Researcher: The starting design is an 89-residue minibinder against a thiol:disulfide interchange protein DsbD N-terminal domain-containing protein.

Target: MMRSLRWIASAALLVGFQPLIAQDVAKPKSTVIYVAEQQTVPAGKKAVVEVHFAVVDGYHVNSHTPKSDFLIPTVLKVQPAAGVTEAAPEYSTGHDFSFAFDSSTKLDVYTGTFTVKLPVVAAAGSHTLDATLHYQACDHAACYPPKSLPLQVLFTAQ

Starting binder: QRRARRFRGLFRVFMRLFKDLAEYIDEDGDAEDYAVFARAQRFFASGEATLEEAIDLLREIFRRFGVEDYELLEKYEEELRRVFEELER

Co-folded model of the target and the binder:
């Protein structure tokens, strides 16, 4: 009495064993992603354009107000644009972080999403603001050189 | 404990270095730029690094980014020596 069904089951297990595709990990090009969105604000009066960012999982960036003067803060630099009056950006509040191996070194950081609020008064019409986010990211064990993320903030005033 | 103190010392040195070199490295780097710094910091945090290896890495950073401020290089070599000396007390 021969049963070949066990051989088929063994072969199916080998086909389902392709874990290496998920193990091809490339380091991300950027540890902060600009979450672009189209916005509409009132024309000719004070408004806020919100600029949203996402920190890649496993990383953190220094907040705008780091706890030591040798830490590089997150800064959004916005170029002047015709028809738009810009005020100083306002940043999300960071939160405390310590490396697992050194609880005495406390950082103020962003993880997940954070927002930079840009107060504006804009003429009616479509606007494009050229901006650059300067930031410094770390993972659980290492910090990286600071980076600049160029971006365009698109909004309509009406 | 000793590993944590070494990491704190090296962390401060690298953070000040990045701030002083910001004008030379304020560009989108490639994966190699990330890999070099990450490996070095993880290697130093492991307790496996020697002072000589730390100084060699510092010199490689200056060469890689074209930094010709040799007084600054000497300053950071002295900072690294201080970190390693403090861990031997």
């Amino acid at each position: 009495m021969m049963r070949s069904l066990r051989w088929i089951a063994s072969a199916a297990l080998l086909v389902g064993f392709q874990p290496l595709i998920a193990q091809d990990v490339a380091k991300p090009k950027s540890t902060v992603i600009y979450v672009a969105e189209q916005q509409t604000v009132p024309a000719g009066k004070k408004a806020v354009v919100e600029v949203h960012f996402a920190v890649v999982d496993g990383y953190h960036v220094n907040s705008h107000t780091p706890k030591s003067d040798f830490l590089i803060p997150t800064v959004l630099k916005v170029q002047p644009a015709a028809g738009v009056t810009e005020a100083a950006p306002e940043y999300s509040t960071g939160h405390d972080f310590s490396f697992a191996f050194d609880s005495s070194t406390k950082l103020d950081v962003y993880t997940g999403t954070f927002t930079v609020k840009l107060p504006v008064v804009a003429a009616a019409g479509s606007h494009t603001l050229d901006a650059t986010l300067h930031y410094q990211a770390c993972d659980h064990a290492a910090c990286y050189p600071p980076k600049s993320l160029p971006l365009q903030v698109l909004f309509t005033a009406q | 404990q000793r590993r944590a103190r070494r990491f704190r010392g090296l962390f401060r040195v690298f953070m000040r270095l990045f701030k002083d070199l910001a004008e030379y490295i304020d560009e989108d780097g490639d994966a190699e730029d990330y890999a070099v710094f990450a490996r070095a910091q993880r290697f130093f945090a492991s307790g496996e690094a020697t002072l000589e290896e730390a100084i060699d890495l510092l010199r490689e950073i200056f060469r890689r980014f074209g930094v010709e401020d040799y007084e600054l290089l000497e300053k950071y070599e002295e900072e690294l020596r201080r970190v390693f000396e403090e861990l031997e007390r």

How does it sit?

Modeller: Every structure and outcome here is computed, with nothing measured in a lab. The binder's first helix lays F7, F11 and M15 across a hydrophobic surface formed by target F70, L71, F99, F101, L107 and C143. Binder F18, loop residue I25 and the second helix gather around the target's A142 to K147 stretch. Binder R8 and R42 form salt bridges with target D102 and D139, respectively.

Researcher: Binder A38, in the second helix, rests on target Y144. Is A38M likely to strengthen binding?

Modeller: No, it is predicted to be about neutral, so the start remains the running best. Methionine still meets Y144. Elsewhere, binder F7 and E27 gain contacts while R42 loses its salt bridge, changes that may offset one another.

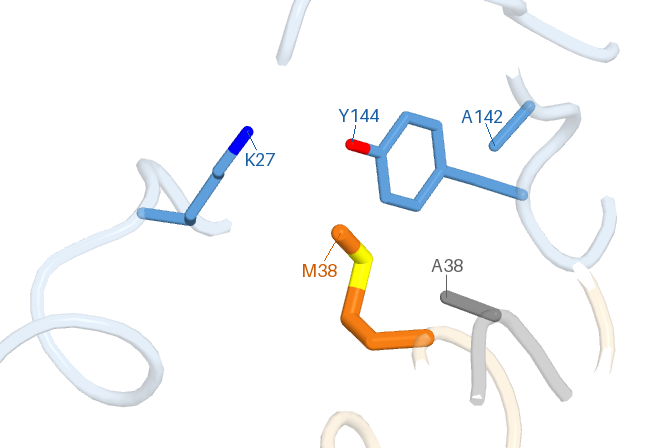
A38M beside target K27, A142 and Y144, with the old side chain gray, the new one orange and target residues blue. Throughout, dashed lines are the polar contacts of just the one model drawn; some don't hold up in repeat predictions, and the text doesn't count them.

Researcher: In the first helix, binder K19 hydrogen-bonds to the target's D69 backbone and touches F70 and I72. Would K19Q be a step backward?

Modeller: No, the prediction is more like standing still, and lysine stays. Glutamine keeps those contacts and adds a hydrogen bond to the F70 backbone, suggesting that the positive charge is dispensable.

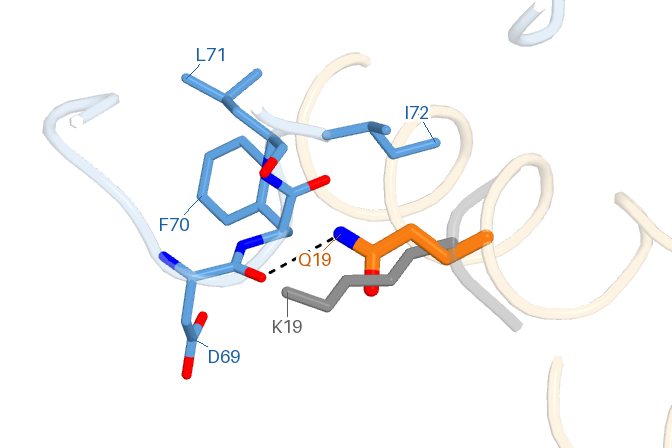
K19Q with target D69, F70, L71 and I72.

Researcher: Binder A4, early in the first helix, only grazes target F101 and D102. Does the A4R mutant bind less or more avidly than the running best?

Modeller: About equally avidly, as modelled, so it is not kept. Arginine also just brushes those residues, forming no salt bridge despite the nearby acid.

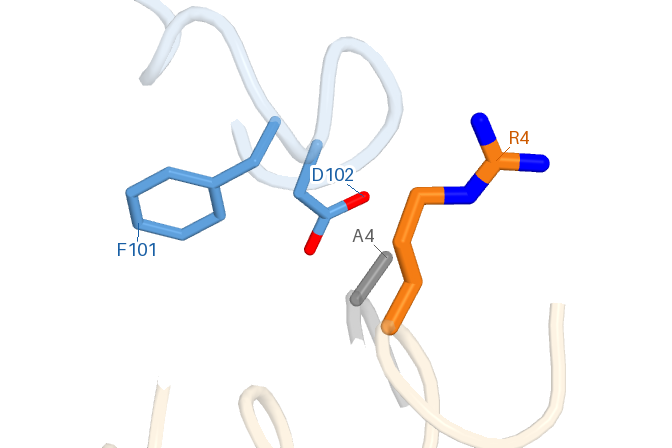
A4R with target F101 and D102.

Researcher: Binder A35, in the second helix, has no stable contact with the target. Does A35R retain, exceed or fall short of the running best's binding?

Modeller: It is predicted to retain it, and alanine stays. Arginine finds no lasting partner either, which may be why it adds nothing. Binder R42 loses its salt bridge without evident cost.

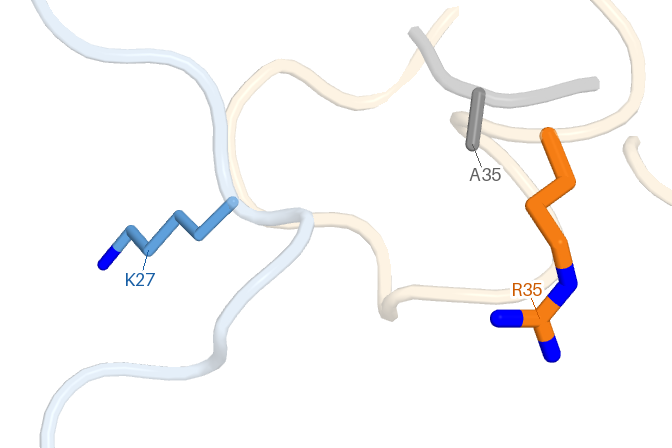
A35R with target K27.

Researcher: Binder M15 lies against target F70, L71 and C143, while binder Y34, in the second helix, meets target K27, Y144 and K147. Is the mutant with M15L and Y34F going to bind worse?

Modeller: Yes, predicted binding is worse, and both are dropped. The mutant cannot be placed reliably on the target, so there are no new contacts to interpret, and this pair alone cannot show which substitution is responsible.

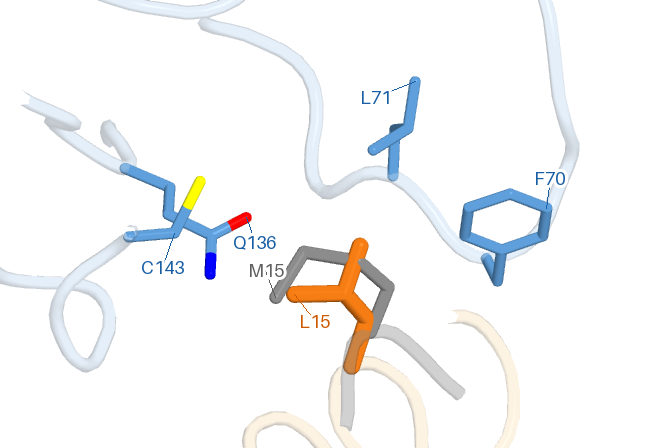
M15L with target F70, L71, Q136 and C143.

Researcher: Back to binder A4, at the fringe of target F101 and D102. Is A4L likely to strengthen binding?

Modeller: No, the computed effect is about neutral, and it is set aside. Leucine settles against D102, but binder F7 loses target F99, binder F11 loses target L107, and the R42 salt bridge goes. Contact seems to be traded without a net gain.

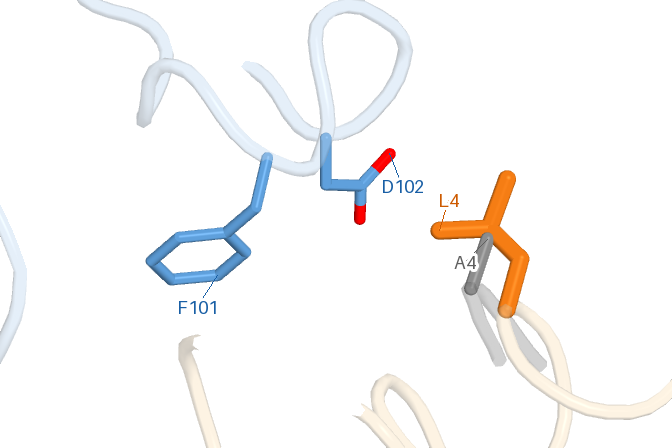
A4L with target F101 and D102, the old binder laid onto the new pose.

Researcher: Binder A4 skims target F101 and D102, and binder Y34 touches target K27, Y144 and K147. Would A4E with Y34F be a step backward?

Modeller: No, predicted binding holds about level, and neither is carried forward. E4 leans on target F101, and F34 on target P145 and K147. The tyrosine hydroxyl appears dispensable here, which casts suspicion on M15L in the earlier pair.

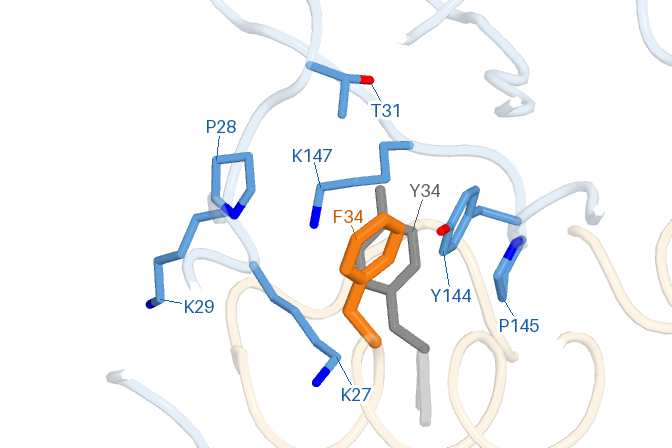
Y34F with target residues including K27, Y144, P145 and K147.

Researcher: Binder F37, in the second helix, sits on target P145. Can you tell me whether F37L binds less or more avidly than the running best?

Modeller: About equally avidly in the prediction, so phenylalanine stays. Leucine still covers P145, and binder F7 picks up target D102. A smaller hydrophobic side chain apparently serves this proline as well as an aromatic ring does.

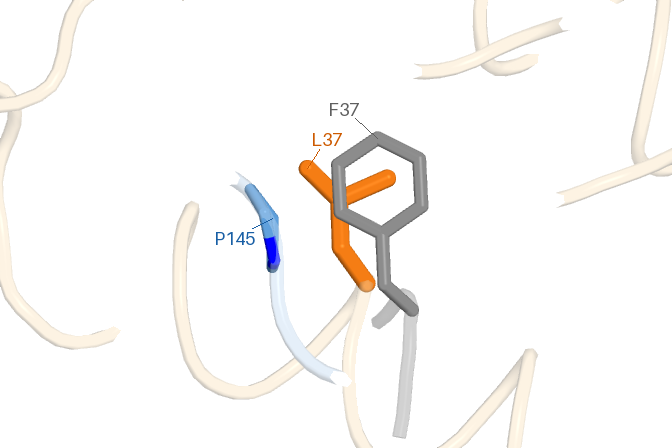
F37L with target P145, the old binder overlaid on the new pose.

Researcher: Binder F18, in the first helix, contacts target Y144, P145 and P146. Does F18M retain, exceed or fall short of the running best's binding?

Modeller: It is predicted to exceed it and becomes the running best. Methionine lies along target C143, Y144 and P145. Binder A22 now reaches target P146 and binder E27 reaches target K147, although binder F7 loses target F99 and binder F11 loses target L71 and L107. A flexible chain may follow this stretch more closely than a rigid ring.

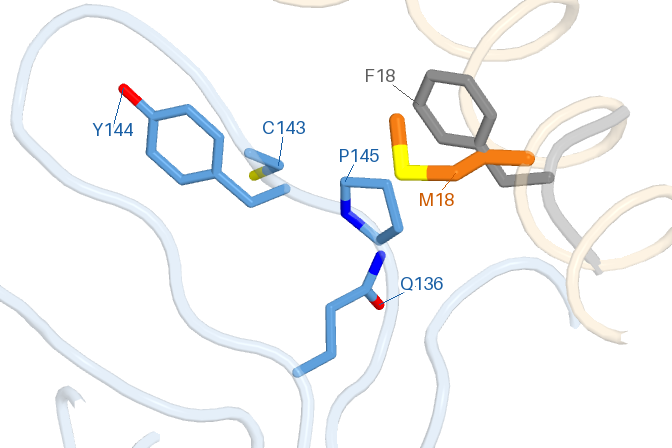
F18M with target Q136, C143, Y144 and P145, the old binder laid onto the new pose.

Researcher: With M18 in place, binder F37 still rests on target P145. Is the F37Y mutant going to bind worse?

Modeller: Yes, worse by the prediction, so it is discarded. Tyrosine keeps P145, and binder E27 gains a backbone hydrogen bond to target K27. However, binder M18 loses target C143, and binder R8 loses its hydrogen bond to target S104. Since leucine is tolerated in the starting design, the added hydroxyl may be too polar or too long for this spot.

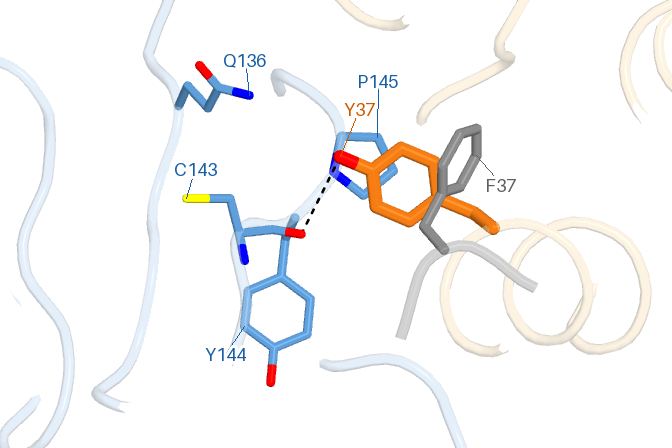
F37Y with target Q136, C143, Y144 and P145.

Researcher: Binder R12, in the first helix, lies against target F70. Is R12Q likely to strengthen binding?

Modeller: No, it is expected to be about neutral, and the running best is unchanged. Glutamine touches F70 too, so the ring probably needs only a side chain to rest against, charged or not.

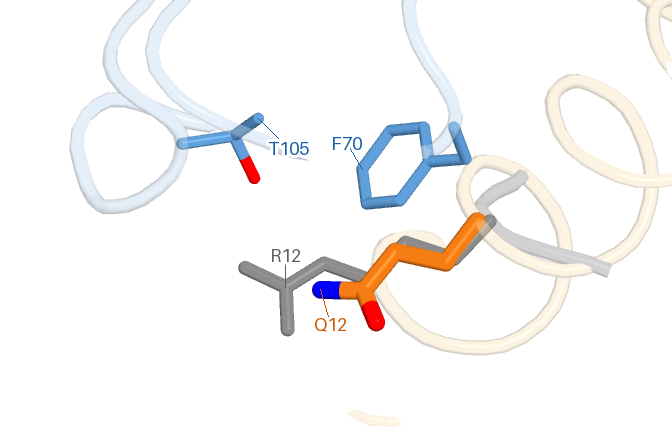
R12Q with target F70 and T105.

Researcher: The next mutant pairs R12Q with A31D. Binder R12 touches target F70, while binder A31, in the second helix, has no consistent partner. Would this be a step backward?

Modeller: No, a predicted step forward, and both join the running best. Q12 keeps F70, D31 lightly brushes target K27 and P28, and the binder shifts on the target. As R12Q alone is neutral, A31D probably matters, by itself or in combination. Attraction to K27 is plausible, though no salt bridge appears.

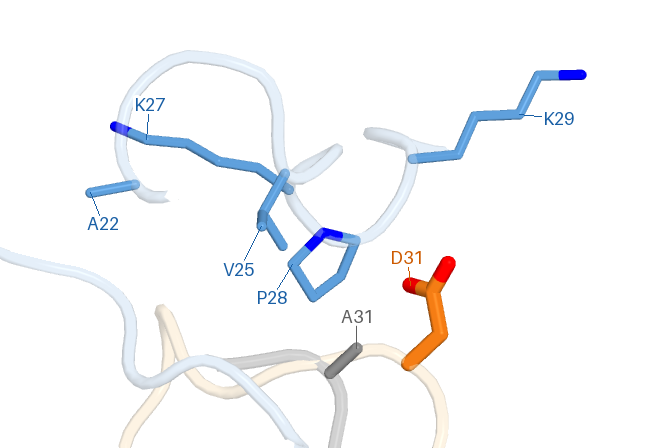
A31D with target A22, V25, K27, P28 and K29.

Researcher: Binder M15 now contacts target F70 and C143. Does the single M15L mutant bind less or more avidly than the running best?

Modeller: Less avidly, as computed, so methionine stays. Leucine touches target F70, L71 and C143, binder F11 gains target F101, and the pose moves. These extra contacts do not explain the loss. Branched leucine may fit less comfortably than slender methionine, consistent with the earlier pair containing M15L.

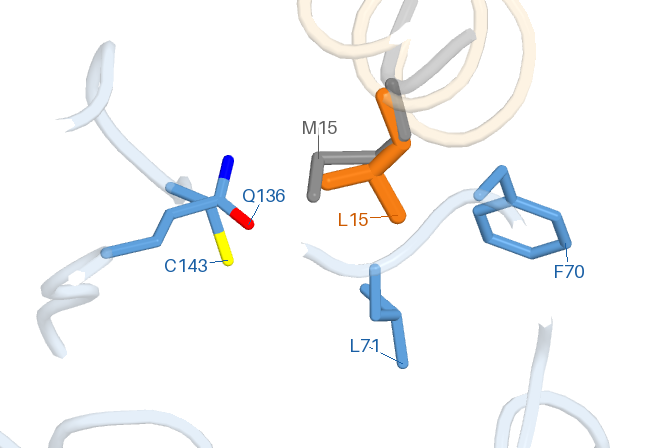
M15L with target F70, L71, Q136 and C143.

Researcher: Binder A4 now just grazes target F101. Does A4E alone retain, exceed or fall short of the running best's binding?

Modeller: It retains it in the prediction and is not adopted. Glutamate contacts target F101 and D102, but repulsion from D102 may cancel any benefit. With arginine and leucine also neutral, this position seems to matter little.

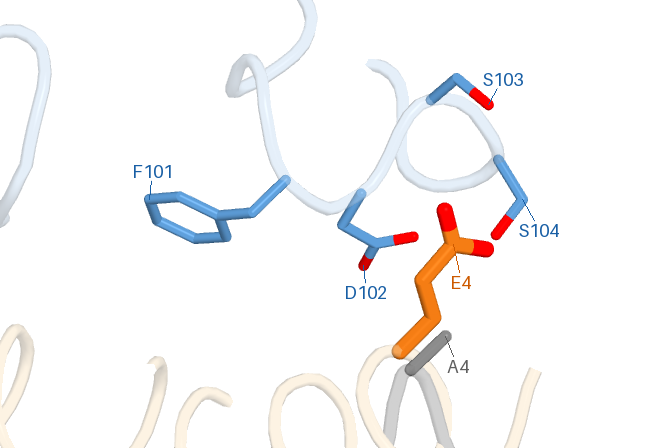
A4E with target F101, D102, S103 and S104, the old binder overlaid on the new pose.

Researcher: Binder V13, in the first helix, makes no sustained contact with the target. Is the V13F mutant going to bind worse?

Modeller: No, it is predicted to bind better and becomes the running best. Phenylalanine has no stable target contact either, but binder F11 regains target L107, binder M15 regains target L71, and binder R42 pairs with target D139. The effect is presumably indirect, perhaps through how the binder's helices sit together.

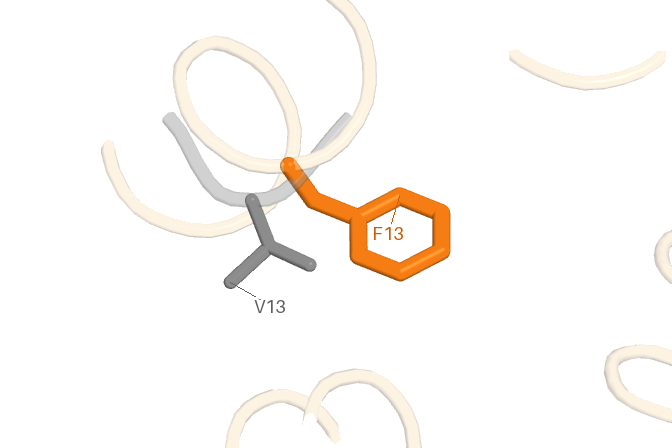
V13F, with no target residue close enough to be drawn.

Researcher: In the first helix, binder R8 touches target D102 and T105, with a salt bridge to D102 and a hydrogen bond to S104. Is R8S likely to strengthen binding?

Modeller: Yes, the prediction is stronger binding, and it is kept. Serine gives up both polar bonds and only skims D102 and T105, while binder Y34 gains target Y144. The local contacts do not account for the gain, though removing a bulky side chain may let the binder settle better.

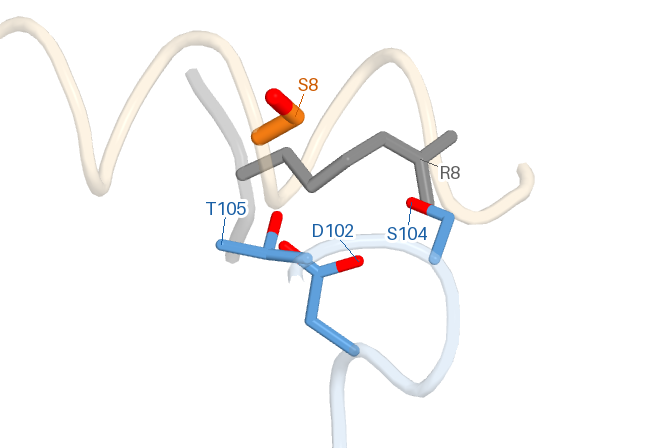
R8S with target D102, S104 and T105.

Researcher: Which design is best overall?

Modeller: The one carrying R8S, R12Q, V13F, F18M and A31D. It is predicted to bind far better than the start, with a confidently modelled interface.

Final binder: QRRARRFSGLFQFFMRLMKDLAEYIDEDGDDEDYAVFARAQRFFASGEATLEEAIDLLREIFRRFGVEDYELLEKYEEELRRVFEELER

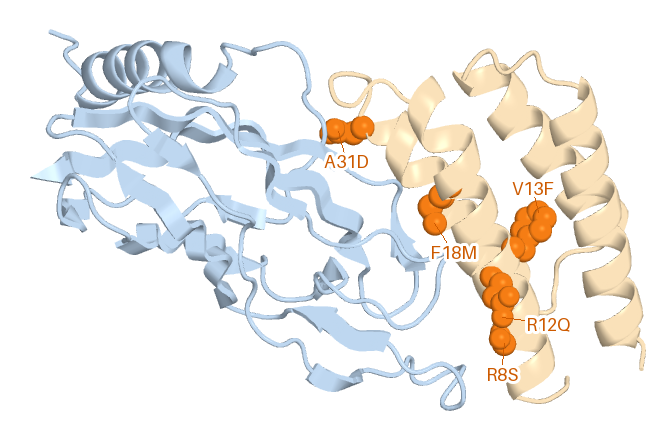
The final complex, target pale blue and binder pale orange, with side chains that differ from the start as orange spheres.

Researcher: What does this target want from a binder?

Modeller: The predictions favor a hydrophobic core. Binder F7 covers target F101, while F11 and M15 share target F70, L71 and C143. Binder M18, A22, I25, Y34, F37 and A38 enclose the target's Y144 to P146 stretch. Flexible methionine is preferred at binder positions 15 and 18, position 37 accepts phenylalanine or leucine, and 34 appears to accept tyrosine or phenylalanine.

Around that core, binder K19, E27, Y34 and Q41 hydrogen-bond to the target backbone, and binder R16 and R42 form salt bridges with target D69 and D139, though a contact alone does not show that it is needed. On the binder's periphery, the predictions favor small serine at 8, phenylalanine at 13, and aspartate at 31 alongside glutamine at 12. They argue against leucine at 15 and tyrosine at 37, and show no gain from the larger side chains tried at 4, 35 and 38.